Interviewer: The target is a chalcone isomerase domain-containing protein from Pseudomonadota, with this sequence: MITSTSVRKAALIAALLAVPGLHAAEVAGVKVADTVRVGSSDLVLNGAGLRSKFFIKVYVGALYVGQKATTPAAIYDSPQPRRMVMRMMRDLDSDALNSALDDGLKNNNTPTEMAGLKTQADQLRAIMKGIGKAREGDTIGIDFSADGVAVSQNGEARGKVAGAGFAKALLKVWLGDEPVDASLKKALLGS

The starting design is a 63-residue minibinder: SEEEELKEKLKEFSKKSLIIQYKLIIKALENSNGDEESLKKIKDMMEQFKSDAKDFLKGKYAQ

Structure prediction before any mutation:
């Protein structure tokens, strides 16, 4: 006897598979959405991973792009909107955040490039200082576009830095030749 | 001061972390048969150690 219960199970499975936006990856106990909407653009998850320091989990990072890519240049040279999400796994004060960003920028951009981006780097430092402390459970977002970068905390806008050149330079913090975290870079690229 | 005491505690923790990371790398090398999977794991451990060690030498401790 093939009962109405068996038909309901099949329909529920089909309905669950047909619902967009309910698919999520999980990294270190954090659910990571497969898609996000940034302005009028629908972005897909390129990859997600854990950043650790001294055996301490710092954040789960997730990179969203218009079209999946496995090479860094395909992402940081893209004209499309991109989003880097950092779901904090511990408290991190603004000095620690800015120190990591400053090092990442210096390590992945030439001295000439950094000299040309000093104003923008100072602006980003001020935005992060205004956030104060990123607390465990916070979601810090950085949106990259042809206009530059926009920073958010838990969905609230915290500031913007103009300049497509700065957007590329900042993405290299995660995707450059000397990334902030080599394991995270591999994960953000789909490995 | 409380700030100085916290920084010293973070320094001590960071140093202990580096020592453990180094010991784990040694153990992974001892257990490896030279296969690609184990060497990739060891490479990843060494990259993490190098990154943490650079921070430690700059006075950037676990927080």
């Amino acid at each position: 006897m093939i009962t109405s219960t068996s038909v309901r199970k099949a329909a529920l499975i089909a309905a669950l598979l047909a619902v967009p936006g309910l698919h999520a990856a999980e990294v270190a106990g954090v659910k990571v959405a497969d898609t996000v909407r940034v302005g009028s653009s629908d972005l897909v998850l390129n990859g997600a991973g854990l950043r650790s320091k001294f055996f301490i989990k710092v954040y789960v990072g997730a990179l969203y792009v218009g079209q999946k890519a496995t090479t860094p240049a395909a992402i940081y040279d893209s004209p499309q909107p991109r989003r880097m999400v950092m779901r904090m796994m511990r408290d991190l004060d603004s000095d620690a955040l800015n120190s990591a960003l400053d090092d990442g920028l210096k390590n992945n951009n030439t001295p000439t490039e950094m000299a040309g981006l000093k104003t923008q780097a100072d602006q980003l430092r001020a935005i992060m200082k205004g956030i104060g402390k990123a607390r465990e459970g916070d979601t810090i977002g950085i949106d990259f576009s042809a206009d530059g970068v926009a920073v958010s905390q838990n969905g609230e806008a915290r500031g913007k830095v103009a300049g497509a050149g700065f957007a590329k330079a900042l993405l290299k913090v995660w995707l450059g030749d000397e990334p902030v975290d080599a394991s995270l870079k591999k994960a953000l690229l789909g490995s | 001061s409380e700030e100085e005491e916290l920084k010293e505690k973070l320094k001590e923790f960071s140093k202990k972390s580096l020592i453990i990371q180094y010991k784990l790398i040694i153990k992974a090398l001892e257990n490896s048969n030279g296969d690609e999977e184990s060497l990739k794991k060891i490479k990843d451990m060494m990259e993490q150690f190098k990154s943490d060690a650079k921070d430690f030498l700059k006075g950037k401790y676990a927080q």

How does it sit?

Designer: Its two helices meet a target loop bearing F54 and F55. Binder S14, S17, L18 and F56 surround F54, while I20 and Q21 lie against F55. On the second helix, S51, D52 and D55 engage target K53, and D44 pairs with target K186. The binder's tail reaches target S99, D103 and R90. All structures and binding outcomes here come from computation, with no measurements behind them.

Interviewer: What does Q48R do?

Designer: It performs about as well as the parent sequence in silico. On the second helix, arginine keeps glutamine's hydrogen bond to the backbone of target S52 and adds a salt bridge with target D181. The added pair brings no evident benefit, and Q48 stays.

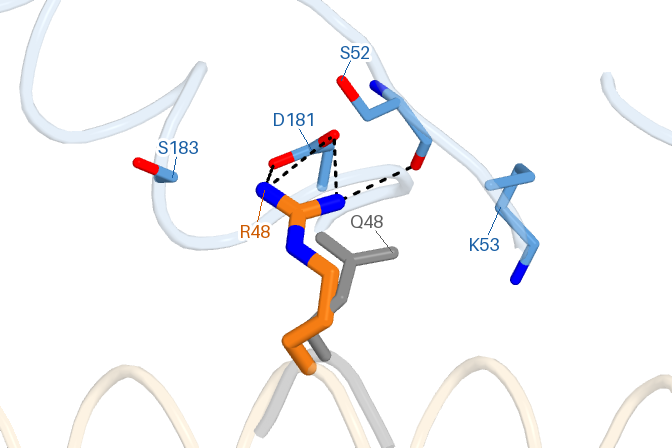
Q48R near target S52, K53, D181 and S183, with the old side chain gray, the new one orange and target residues blue. Only one of the repeated predictions is pictured each time, with dashes for its possible hydrogen bonds; the discussion ignores those that don't recur across predictions.

Interviewer: And S17A+F56T?

Designer: That variant is expected to be a much weaker binder. In the parent sequence, both residues rest against target F54, and S17 also hydrogen-bonds to its backbone. With the hydroxyl and the aromatic ring gone, no reliable binding arrangement emerges. Either loss could matter, and this variant cannot separate them.

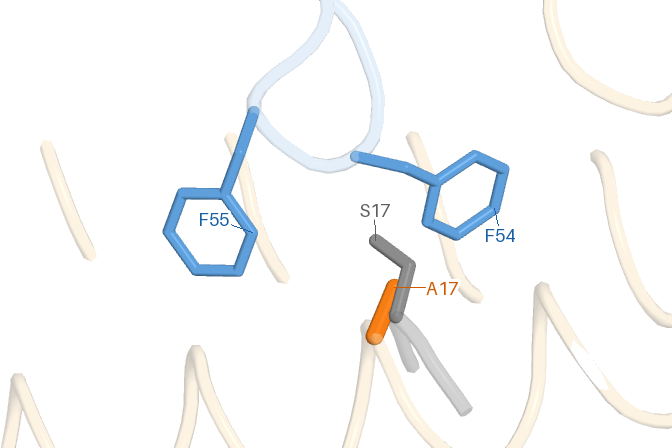
S17A beside target F54 and F55.

Interviewer: What about K40E?

Designer: It outperforms the parent sequence in silico. K40, on the second helix, has no lasting contact with the target, whereas glutamate forms a salt bridge with target K186, joining binder D44. Replacing a positive charge with a negative one near that lysine plausibly explains the gain. The parent sequence now carries E40.

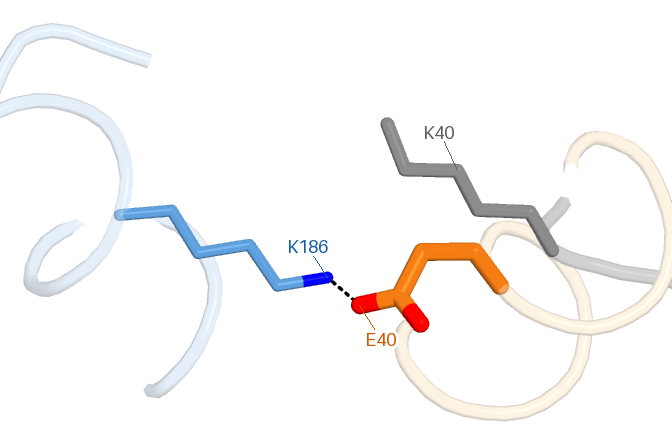
K40E beside target K186.

Interviewer: How does A62I fare?

Designer: The variant underperforms in silico. In the tail, alanine touches target F54, and isoleucine extends that contact to target K53 and I56. The contacts don't explain the decline, though a branched side chain may be awkward so close to K53 and F54. Alanine is retained.

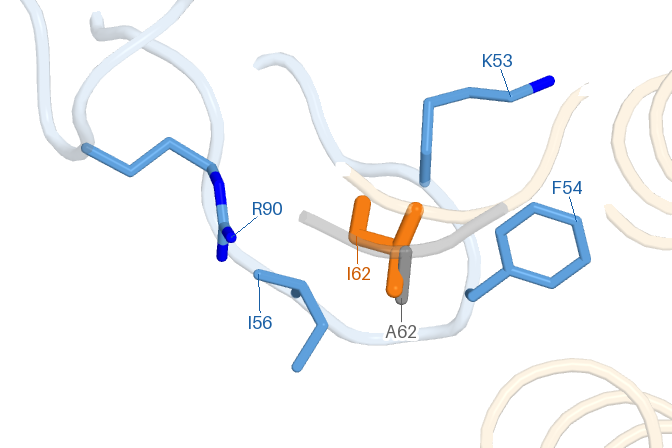
A62I among target K53, F54, I56 and R90.

Interviewer: What happens with S51W?

Designer: A far weaker binder is expected. Serine, on the second helix, hydrogen-bonds to target K53 through both its side chain and its backbone. Tryptophan instead lies against target N107 and E178, and neighboring binder D52 loses its salt bridge with K53. The large ring seems to disrupt the polar arrangement around that lysine.

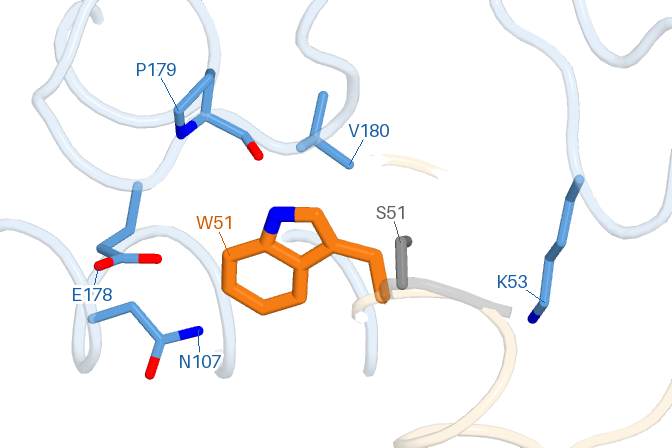
S51W with target K53, N107, E178, P179 and V180.

Interviewer: And K60I?

Designer: It underperforms badly in silico. This tail lysine donates a hydrogen bond to target S99 and forms a salt bridge with target D103. Isoleucine can do neither, and the variant has no dependable placement on the target. I infer that K60 helps anchor the tail.

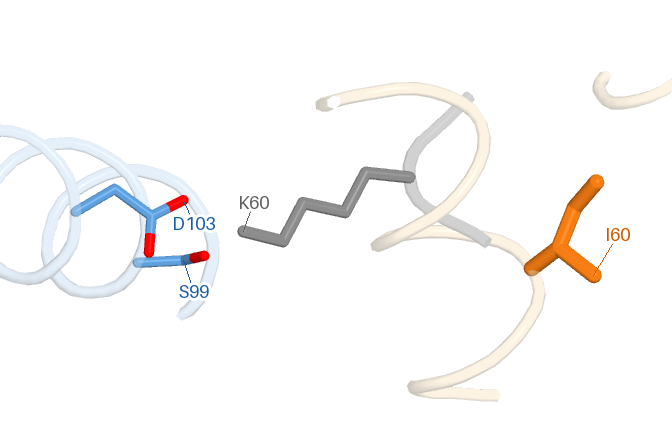
K60I near target S99 and D103, with the variant laid onto the earlier design's pose.

Interviewer: What does S17M give?

Designer: Predicted binding is essentially unchanged. Methionine lies against target F54 and F55, as serine does in the parent sequence, but gives up the hydrogen bond to the F54 backbone. That bond therefore looks dispensable, at least when a larger nonpolar side chain takes its place. The edit is not carried forward.

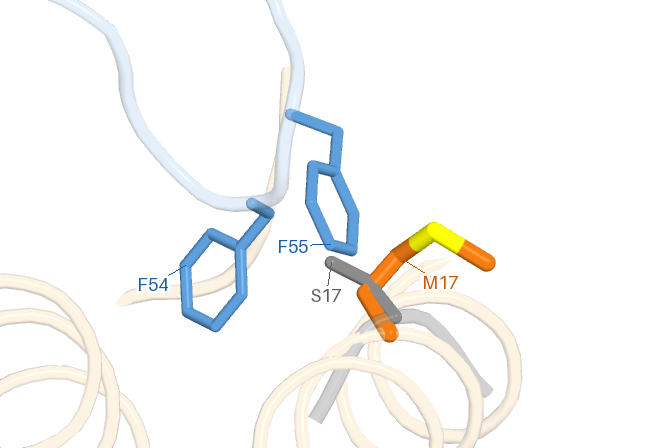
S17M beside target F54 and F55.

Interviewer: How about F56Y?

Designer: The variant is level with the parent sequence in silico. Tyrosine preserves the aromatic ring against target F54, and its hydroxyl finds no new partner. Similar chemistry apparently does the same job, so phenylalanine stays.

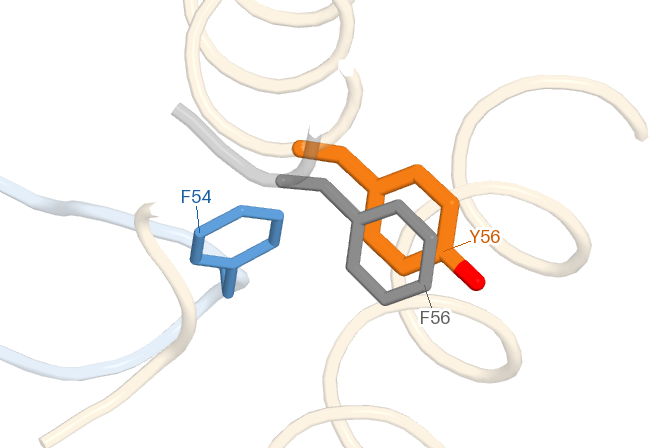
F56Y beside target F54.

Interviewer: What comes of E47V+D55I?

Designer: This pair is expected to make a much weaker binder. On the second helix, V47 touches target A182 just as glutamate does. I55 still rests on target K53 and F54 but cannot form aspartate's salt bridge, and binder S51 and D52 also lose their bonds to K53. New tail contacts, from Y61 to target F54 and from Q63 to target K53 and S99, do not compensate. The damage around K53 is a likely cause, though neither edit is isolated.

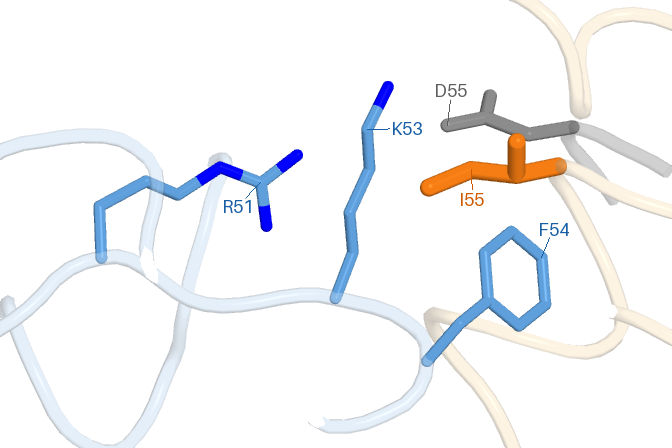
D55I with target R51, K53 and F54.

Interviewer: And S14Q+S17V?

Designer: Together they outperform the parent sequence in silico. On the first helix, Q14 keeps the contact with target F54, while V17 lies against F54 and F55 without serine's hydrogen bond. The tail also rearranges: A62 leaves F54 for target I56 and takes over from Q63 the backbone hydrogen bond to target R90, and Q63 meets target A96. A closer fit around the rings or the shifted tail could be responsible. Neither edit can take sole credit, and both enter the parent sequence.

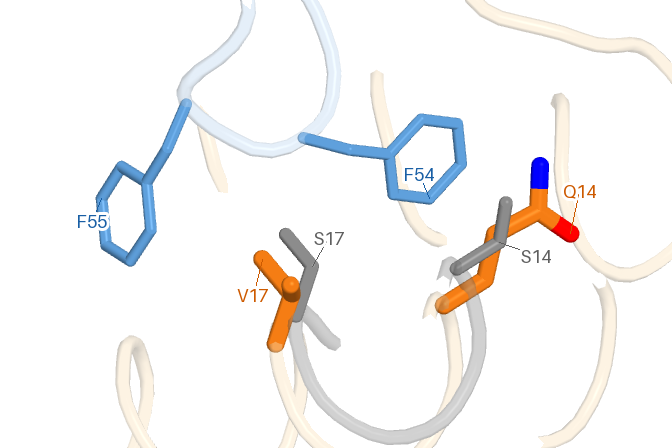
S14Q+S17V beside target F54 and F55.

Interviewer: What does Q14Y do?

Designer: It is expected to be a weaker binder. Tyrosine keeps glutamine's contact with target F54 and also reaches target I56, but binder F13 and A62 both lose touch with I56. Binder L24 gains a contact with target F55. The ring may be displacing its neighbors, and Q14 stays.

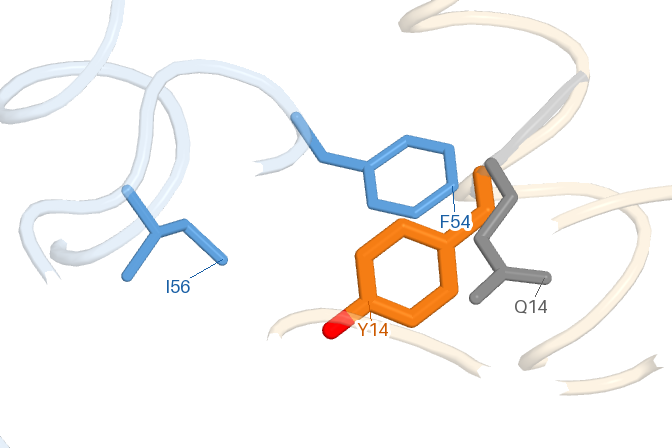
Q14Y near target F54 and I56, with the old binder laid onto the new pose.

Interviewer: How does F56Q turn out?

Designer: In silico, it underperforms by a wide margin. A polar amide replaces the ring that rests on target F54, and no convincing complex is predicted. Since tyrosine is tolerated, this position seems to need a large aromatic surface. That also makes F56T the likelier culprit in S17A+F56T.

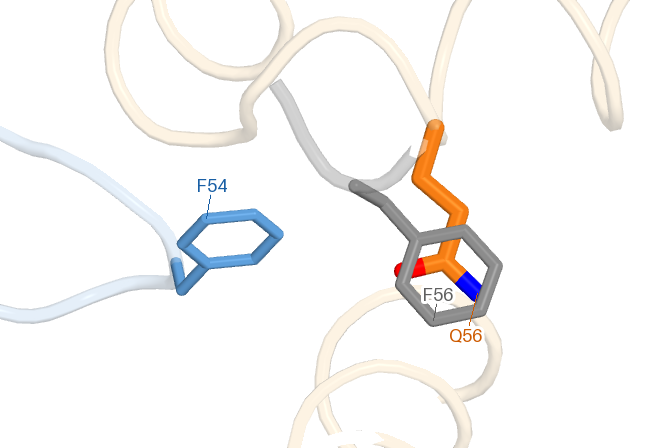
F56Q near target F54, with the variant laid onto the earlier design's pose.

Interviewer: What about M46K+S51Q?

Designer: The variant is expected to be a far weaker binder. Position 46 makes no consistent target contact as either methionine or lysine. Q51 bonds to the backbone of target A182 in place of serine's bonds to target K53. Binder D52 loses its salt bridge with K53, as does binder K58 with target D103. The resemblance to S51W suggests that position 51 needs a small side chain, although M46K may contribute.

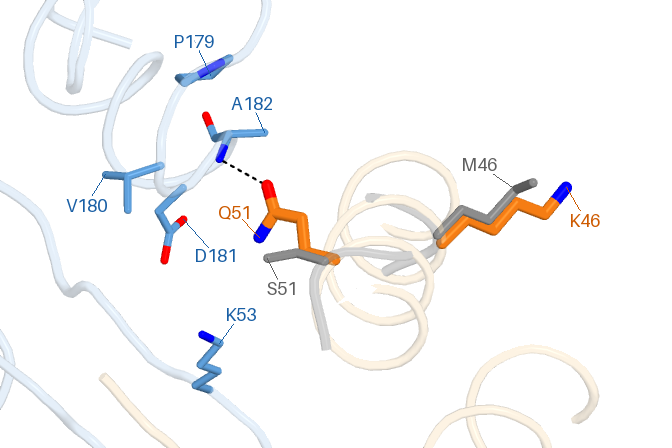
M46K+S51Q with target K53, P179, V180, D181 and A182.

Interviewer: And D55W?

Designer: It underperforms the parent sequence in silico. Tryptophan still lies against target K53 and F54, but the salt bridge to K53 disappears. Nearby, binder K58 loses target D103, K60 loses target S99, and A62 loses its backbone bond to target R90. Both the missing charge and the added bulk may unsettle this end of the binder.

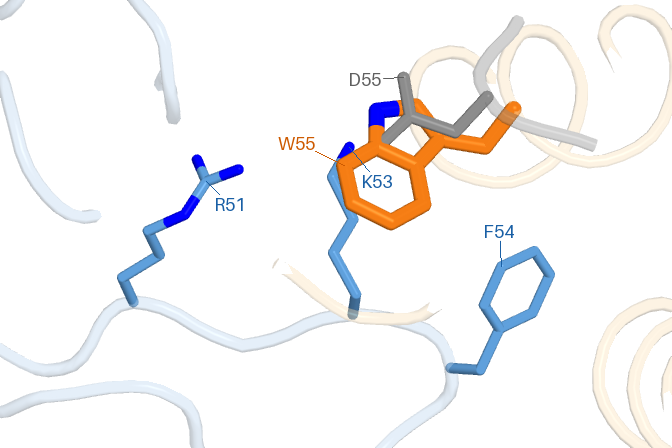
D55W with target R51, K53 and F54.

Interviewer: What is the outcome of Q14L?

Designer: A weaker binder is expected. Leucine touches target F54 as glutamine does, yet binder F13 and A62 lose target I56, and binder K58 loses its salt bridge with target D103. The same I56 contacts vanish with Q14Y, so glutamine may be better at leaving its neighbors in place than either more hydrophobic residue.

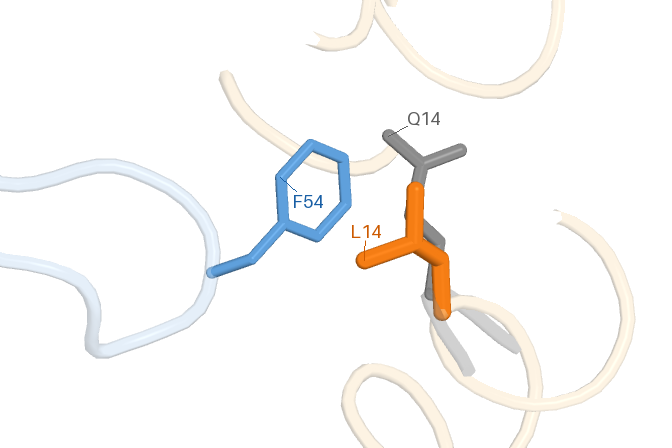
Q14L beside target F54.

Interviewer: How does A62I fare in the current parent sequence?

Designer: Here it outperforms in silico, and it is kept. Like alanine, isoleucine rests on target I56 and R90 and keeps the backbone hydrogen bond to R90, although binder K58 loses its salt bridge with target D103. Before S14Q+S17V, position 62 sits against target F54, and this edit underperforms. With the tail shifted toward I56 and R90, the larger side chain probably has room to add useful packing.

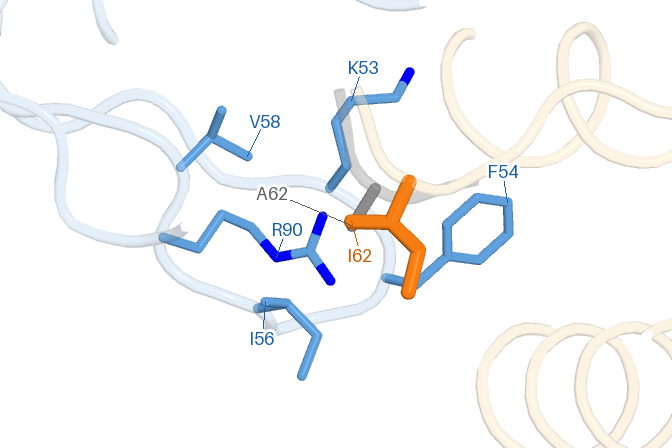
A62I among target K53, F54, I56, V58 and R90.

Interviewer: Which design is best overall?

Designer: The one carrying S14Q+S17V+K40E+A62I. It is expected to be a much stronger binder than the starting design, and its interface is predicted with confidence. Its sequence is: SEEEELKEKLKEFQKKVLIIQYKLIIKALENSNGDEESLEKIKDMMEQFKSDAKDFLKGKYIQ

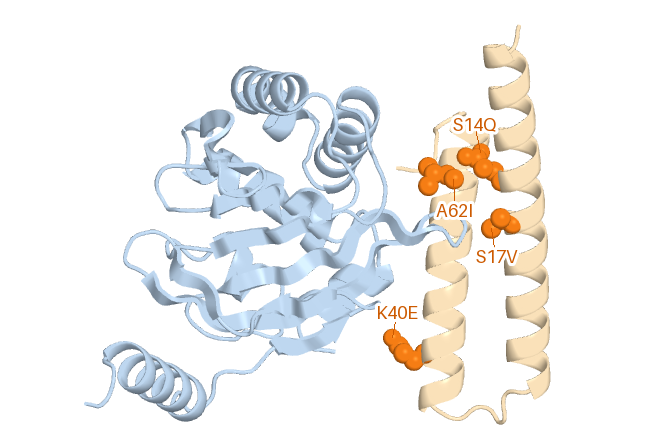
The whole final complex, with the target pale blue, the binder pale orange and the side chains that differ from the start as orange spheres.

Interviewer: What does this target want from a binder?

Designer: The predictions favor a close fit around target F54 and F55. That means an aromatic ring at binder position 56, either phenylalanine or tyrosine, and Q14 together with V17, flanked by L18, I20, Q21 and L24. Binder F13 and I62 cover target I56, but the isoleucine pays off only in the design whose tail already lies toward I56 and R90.

Around that patch, the predictions favor matched polar partners: a small serine at binder position 51 and aspartates at 52 and 55 for target K53, acids at 40 and 44 for target K186, and lysine at 60 for target S99 and D103. Not every salt bridge counts, since R48 adds one without benefit and the best design does without that of K58.

They argue against a non-aromatic polar residue at binder position 56, bulk at 51, tyrosine or leucine at 14, and trading the charge at 55 or 60 for a hydrophobic side chain.